User: How can a small helical protein grip a surface where greasy side chains lie among charged arginines? The site is on HypA, a hydrogenase maturation nickel metallochaperone from Actinomycetota.

Target: MTTTPFDGNASAGDLADVFAFDVTVARTTCALCGDTRPLAELHAYIRAPGSVLRCATCGHVQVRLVRAEHRAWLDLTGVSVLQLPVASA

Starting minibinder: RREDEELKKIVKSLIKFLERLADRVEEREEEGGDKDQVDEVIDVIKFLKKIIKEELKNRGDPEDVIEAIKVVKAFIRVVEEKIERERD

Structure prediction before any mutation:
């Protein structure tokens, strides 16, 4: 159990600095298997300065994030669709 | 100009170092070392190589390349410290 990855929520602070919205409510569609679920449910592996989020269904890498002091690099190659909330009236 | 050539040399050296680091991580796993997150470490190494290549190639801004070099060096240090602790 102590070796299991954190969920995607553990990366929320790092991702929040990159996006203008609450990334924890975003949904991803896996580019390999098509599984669609909240980003917070992805399996997260965090080792500063880099993070990897894997598909909870097939294990395919969906998100890679590297943060430096003034910049971040985000790789979404493993995500075919990123579903984002839209502000409601 | 001289700064560009020095950064290019540093980037090439770091890419080679990252490739060897990935080999060392895989060798440690095969030798019974800590297997926690090995696949993820390898994947971050691949991403770091992509980052510094693209920063050198596409941007041309020395500050961006320097910042990428710094983060690559920081990651290498973290990984190397973990490997060395597991040796003993």
């Amino acid at each position: 159990m102590t070796t299991t990855p954190f969920d995607g929520n553990a990366s929320a602070g790092d991702l929040a600095d990159v996006f203008a919205f609450d990334v924890t409510v975003a949904r991803t569609t896996c580019a390999l298997c098509g599984d669609t679920r909240p980003l917070a449910e992805l399996h997260a592996y965090i080792r500063a300065p880099g993070s990897v989020l894997r598909c909870a269904t097939c294990g395919h890498v969906q998100v890679r994030l590297v943060r430096a002091e003034h910049r971040a690099w985000l790789d979404l190659t493993g995500v075919s669709v990123l579903q984002l909330p839209v502000a409601s009236a | 100009r001289r700064e560009d050539e020095e950064l290019k040399k540093i980037v090439k050296s770091l890419i080679k170092f990252l490739e060897r680091l990935a080999d060392r991580v895989e060798e440690r796993e095969e030798e019974g070392g800590d297997k926690d997150q090995v696949d993820e470490v390898i994947d971050v190494i691949k991403f770091l190589k992509k980052i510094i290549k693209e920063e050198l190639k596409n941007r041309g801004d020395p500050e961006d390349v320097i910042e990428a070099i710094k983060v690559v060096k920081a990651f290498i240090r973290v990984v190397e410290e973990k490997i060395e602790r597991e040796r003993d």

Reply: It has to cover nonpolar surface without stranding charges away from water. All structures and outcomes here are computed, not measured. Each variant edits the best binder so far, the incumbent, and is compared with it.

User: Binder D39 grazes target R54, and binder K82 sits near the like charge of target R47. Rate D39→E + K82→Q: helps, hurts, or neutral?

Reply: Neutral, by prediction, so the starting design stays. E39 forms a salt bridge with R54 and Q82 hydrogen-bonds to R47, but binder D43 loses its bridge to target R64, perhaps offsetting those gains.

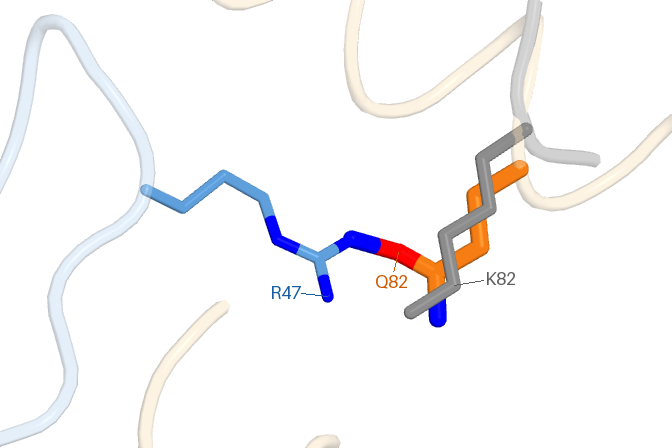
K82→Q beside target R47, with the old side chain gray, the new one orange and target residues blue. The close-ups each come from a single predicted structure, whose polar contacts are dashed; the text goes by what most predictions agree on, which may be fewer bonds.

User: Binder L48 touches target V66, while binder E55 pairs with target R71 and hydrogen-bonds to target W73. Any binding penalty from L48→M + E55→W + K82→Q?

Reply: None predicted, and no bonus either, so none is kept. M48 adds target P49 and Q82 again bonds to target R47, but W55 finds no lasting partner. Gains and losses may cancel.

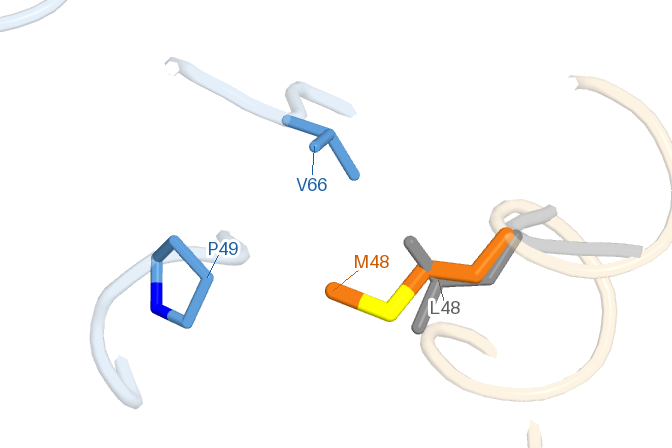
L48→M with target P49 and V66.

User: Binder I51 rests on target V66 and W73, and binder A68 also meets W73. Does I51→T + A68→S undermine what the incumbent does well?

Reply: Yes, severely, in the predictions, which give no reliable bound arrangement. Putting hydroxyls against a nonpolar patch is probably costly, though neither edit can be blamed alone.

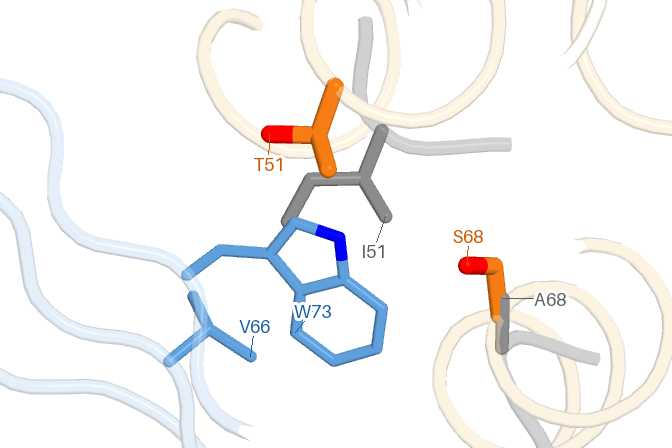
I51→T + A68→S with target V66 and W73.

User: Binder D43, on helix 2, forms a salt bridge with target R64. Does D43→E help, hurt, or neither?

Reply: It helps predicted binding and becomes the incumbent. E43 keeps the bridge, adds a backbone hydrogen bond with R64 and touches target V61. The extra methylene likely gives the same charge a more comfortable reach.

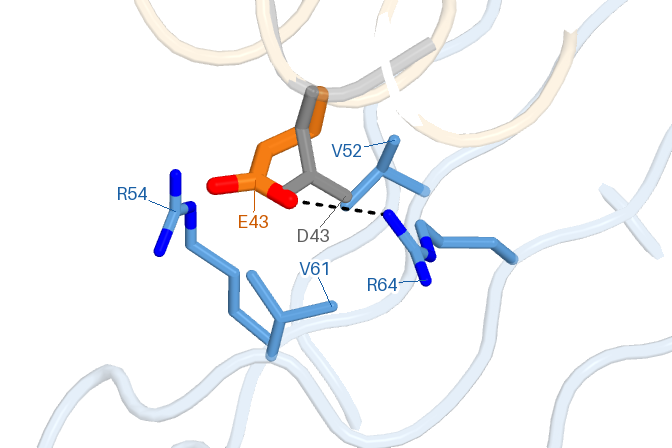
D43→E among target V52, R54, V61 and R64.

User: Binder K35, on helix 2, has no stable target partner. Any penalty from K35→R?

Reply: None expected, and no bonus, so K35 stays. Arginine finds no partner either, and it preserves the charge.

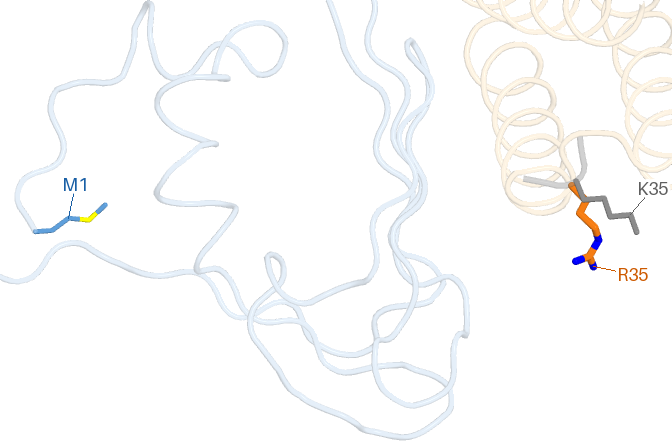
K35→R with target M1.

User: Binder F47 lies across two target strands, touching R64, L65, V66, W73, L74 and D75. Does F47→E undermine the incumbent?

Reply: Yes, it is predicted to be far worse, with no dependable placement on the target. Glutamate probably leaves the ring's broad footprint uncovered while bringing negative charge near D75.

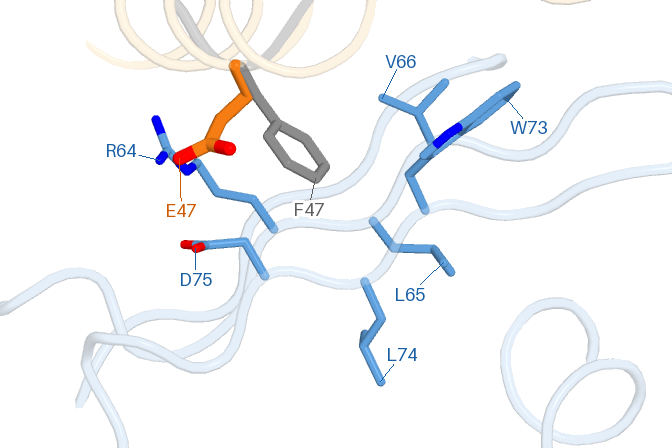
F47→E, with the variant laid onto the earlier pose, beside target R64, L65, V66, W73, L74 and D75.

User: Binder K50 pairs with target D75 near target R64, and binder D64 touches and salt-bridges target R71. How does K50→R + D64→V rate?

Reply: It helps, by prediction, and both edits carry forward. R50 has the same neighbors as the lysine, while V64 still touches R71 without the bridge. These contacts don't explain the gain or show which edit supplies it.

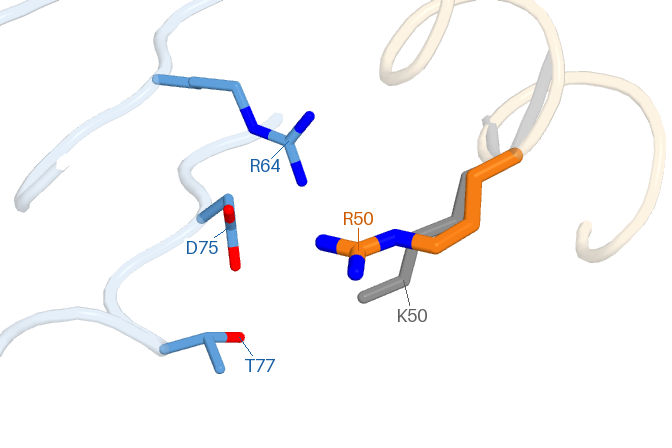
K50→R with target R64, D75 and T77.

User: Binder E67, on helix 3, nestles against the target loop from A68 to R71, hydrogen-bonding to its backbone and pairing with R71. Any penalty from E67→W?

Reply: Yes, a large predicted penalty, and no trustworthy complex emerges. Tryptophan cannot accept hydrogen bonds as a carboxylate does, and its bulk may crowd the loop.

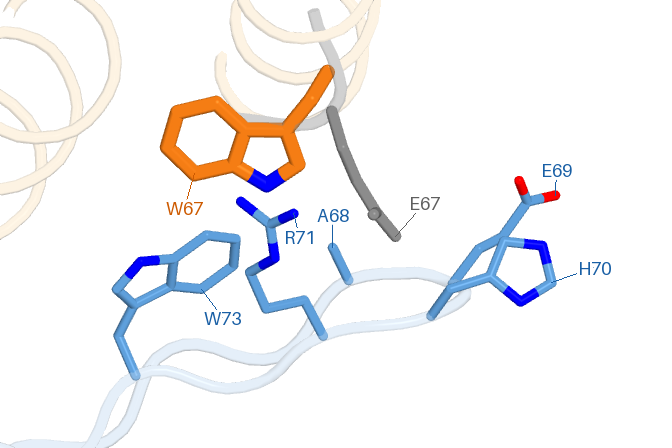
E67→W with target A68, E69, H70, R71 and W73.

User: Binder E40 touches target Y45 and V52 and pairs with target R54, while binder A74 has no regular contact. Does E40→N + A74→E undermine the incumbent?

Reply: No, it is predicted to build on it, and both edits stay. N40 retains the packing and hydrogen-bonds to R54, while E74 reaches target P49. A neutral partner for R54 appears sufficient, though either edit could drive the improvement.

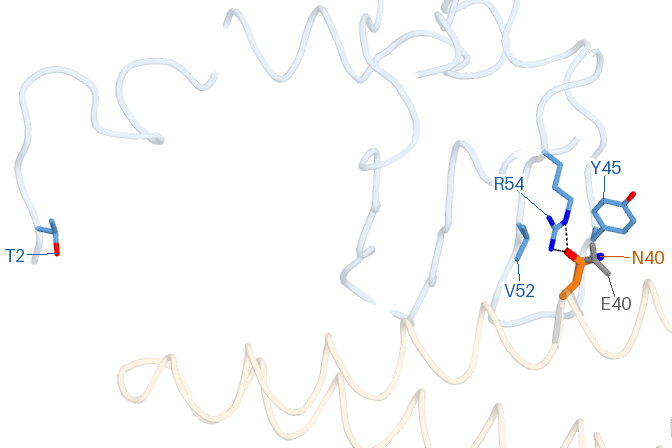
E40→N with target T2, Y45, V52 and R54.

User: Binder V44 meets target G50, and binder V71 sits against target P49, V66 and A68. Rate V44→F + V71→F.

Reply: It hurts predicted binding greatly. F44 adds target V52, L65 and V66, but F71 loses target A68 and binder L48 leaves V66. The rings may be too bulky for the helices to seat properly, despite the added contacts.

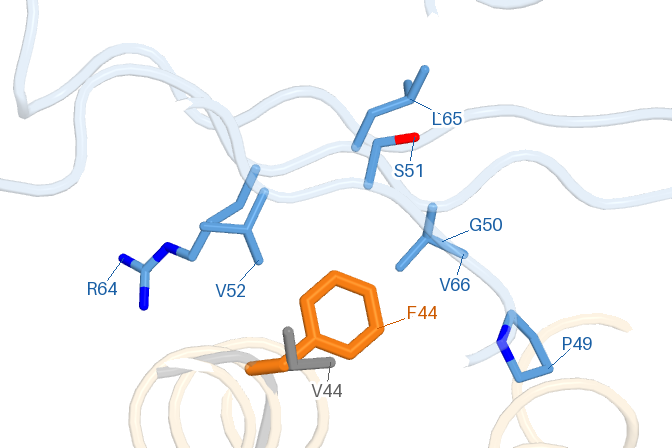
V44→F near target G50, V52, L65 and V66, with the old binder laid onto the new pose.

User: Binder E63 only brushes target R71, and binder F75 leans on target P49. Any penalty from E63→Q + F75→W?

Reply: Yes, a heavy one is predicted. Q63 has no lasting contact and W75 still meets P49, so the contacts leave the cause unclear. The larger ring or the lost negative charge could matter.

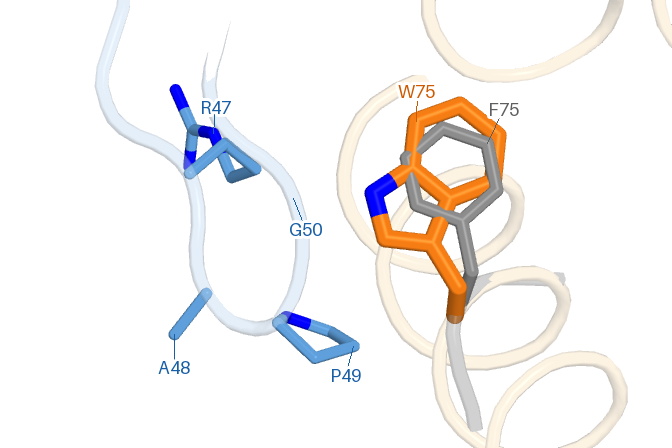
F75→W near target R47, A48, P49 and G50, with the old binder laid onto the new pose.

User: Binder E43 engages target V61 and R64, and binder V71 touches target P49, V66 and A68. Does E43→Y + V71→F undermine that fit?

Reply: Yes, the modelled loss is large. Y43 adds target V52 but gives up the R64 salt bridge, and F71 adds target R67. Both variants containing F71 fare badly, suggesting limited room, although neither isolates that edit.

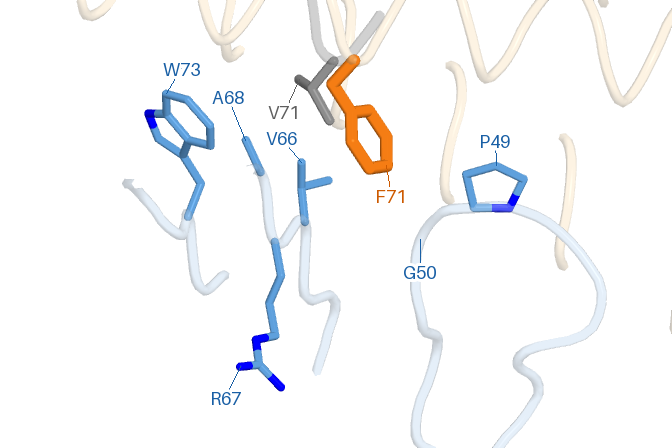
V71→F among target P49, G50, V66, R67, A68 and W73.

User: Binder D36 makes no sustained contact. Is D36→E helpful, harmful, or neutral?

Reply: Neutral, as computed, and not adopted. E36 is equally unengaged, so its extra length presumably has nothing to reach.

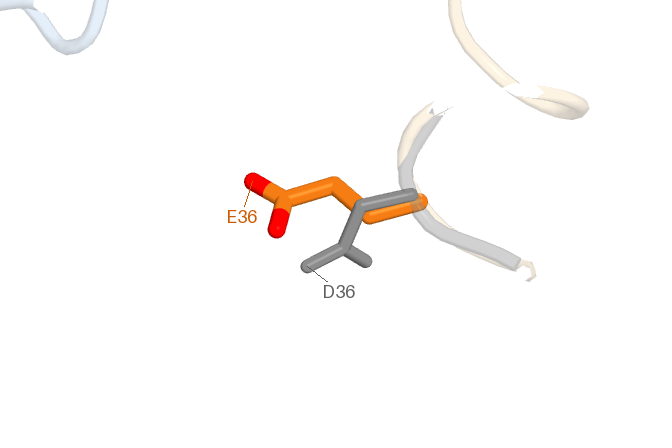
D36→E, with the old binder laid onto the new pose and no target residue near enough to draw.

User: Binder E43 pairs with target R64, and binder E67 holds the target's loop backbone and R71. Any penalty from E43→W + E67→D?

Reply: Yes, a steep predicted one. W43 merely rests against R64. D67 keeps the R71 bridge but loses the loop packing and hydrogen bonds, probably because it is shorter. Either edit could be responsible.

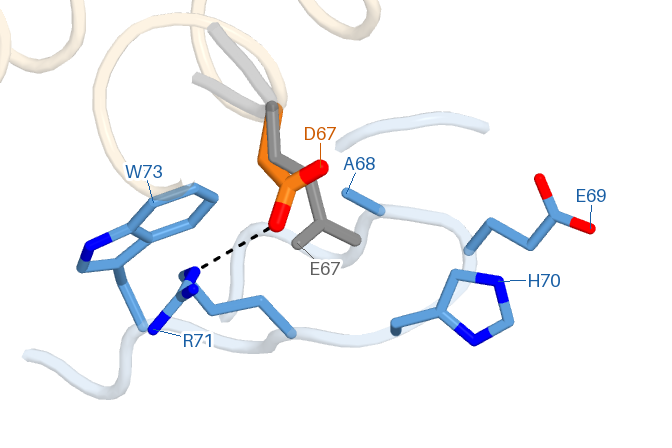
E67→D with target A68, E69, H70, R71 and W73.

User: Binder D39 still skims target R54. Does D39→E alone undermine the incumbent?

Reply: No, it keeps pace in the predictions, so D39 stays. E39 also just skims R54, suggesting that its salt bridge in the earlier variant depends on the surroundings.

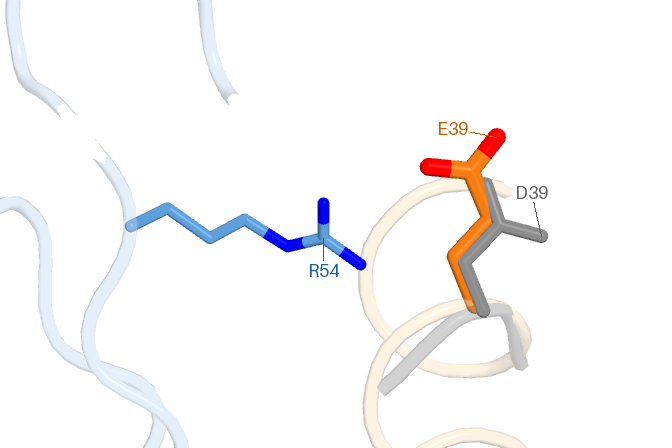
D39→E beside target R54.

User: Binder F47 spans the target's strands, and binder L48 touches target V66. Rate F47→M + L48→Y.

Reply: It hurts badly, by prediction. M47 loses target L65 and V66, Y48 still touches V66, and binder E43 loses its backbone hydrogen bond with target R64. Methionine may be a poor substitute for a flat ring, or tyrosine may crowd its neighbors.

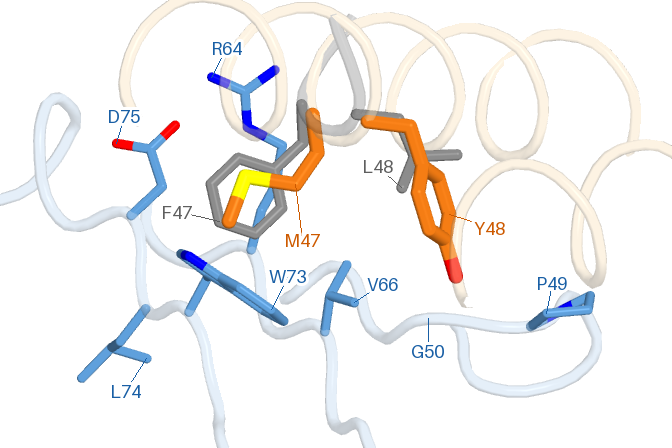
F47→M + L48→Y near target R64, V66, W73, L74 and D75, with the old binder laid onto the new pose.

User: Binder V44, A68 and F75 touch target G50, W73 and P49, respectively. Any penalty from V44→I + A68→L + F75→Y?

Reply: None; it's a predicted bonus, and all three are kept. I44 extends to target S51 and V52, L68 stays on W73, and Y75 stays on P49. Binder I51 loses target V66, and binder E55 lets go of W73. Modest enlargement may fill the interface better, but no single edit can take the credit.

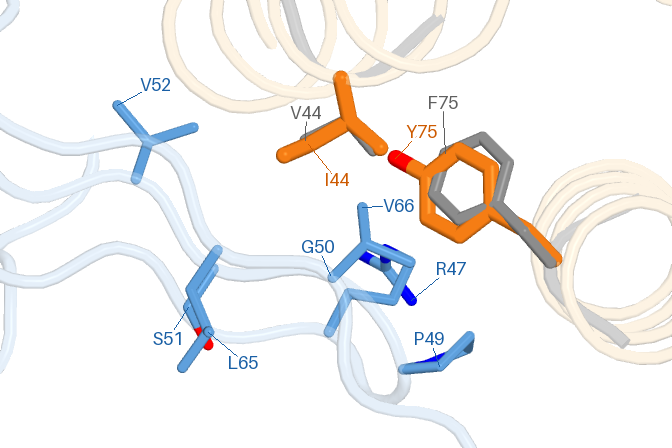
V44→I + F75→Y near target P49, G50, S51 and V52, with the old binder laid onto the new pose.

User: Which design is best overall?

Reply: This last incumbent, predicted to be far better than the start, with a confidently modelled interface. It carries E40→N + D43→E + V44→I + K50→R + D64→V + A68→L + A74→E + F75→Y.

Final sequence: RREDEELKKIVKSLIKFLERLADRVEEREEEGGDKDQVDNVIEIIKFLKRIIKEELKNRGDPEVVIELIKVVKEYIRVVEEKIERERD

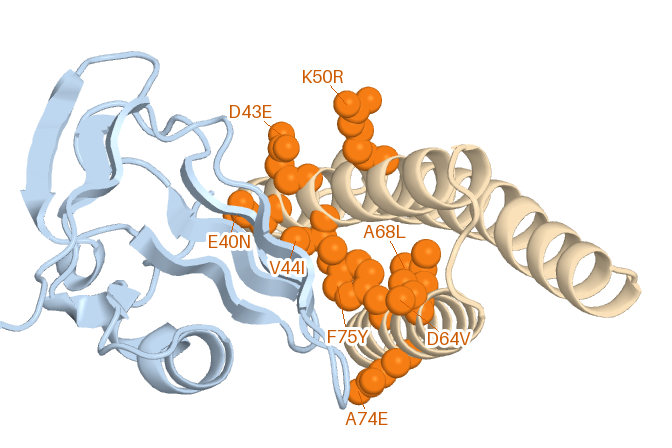
The final complex, with the target pale blue, the binder pale orange and side chains that differ from the start as orange spheres.

User: What does this target want from a binder?

Reply: The predictions favor a nonpolar center on helices 2 and 3. Binder F47 lays a ring across the target's strands, I51 and L68 cover target W73, and L48 and V71 cover target V66. Binder I44 fits along target G50 to V52, and binder Y75 rests on target P49.

Around that center, they favor polar groups with suitable reach: glutamate at binder 43 for target R64, the only improvement traced to a single edit, and glutamate at binder 67 for the target loop around H70 and R71. Not every salt bridge seems necessary, since binder N40 and V64 each give one up within improved variants.

They disfavor an acid at binder 47, tryptophan at 67, and small polar residues at 51 and 68 together. Variants putting aromatics at binder 43, 44, 48 or 71, or tryptophan at 75, also fare far worse, though always alongside another edit. Conservative swaps at binder 35, 36 and 39 change little. Where more packing is wanted, the predictions favor modest increases in size over new rings.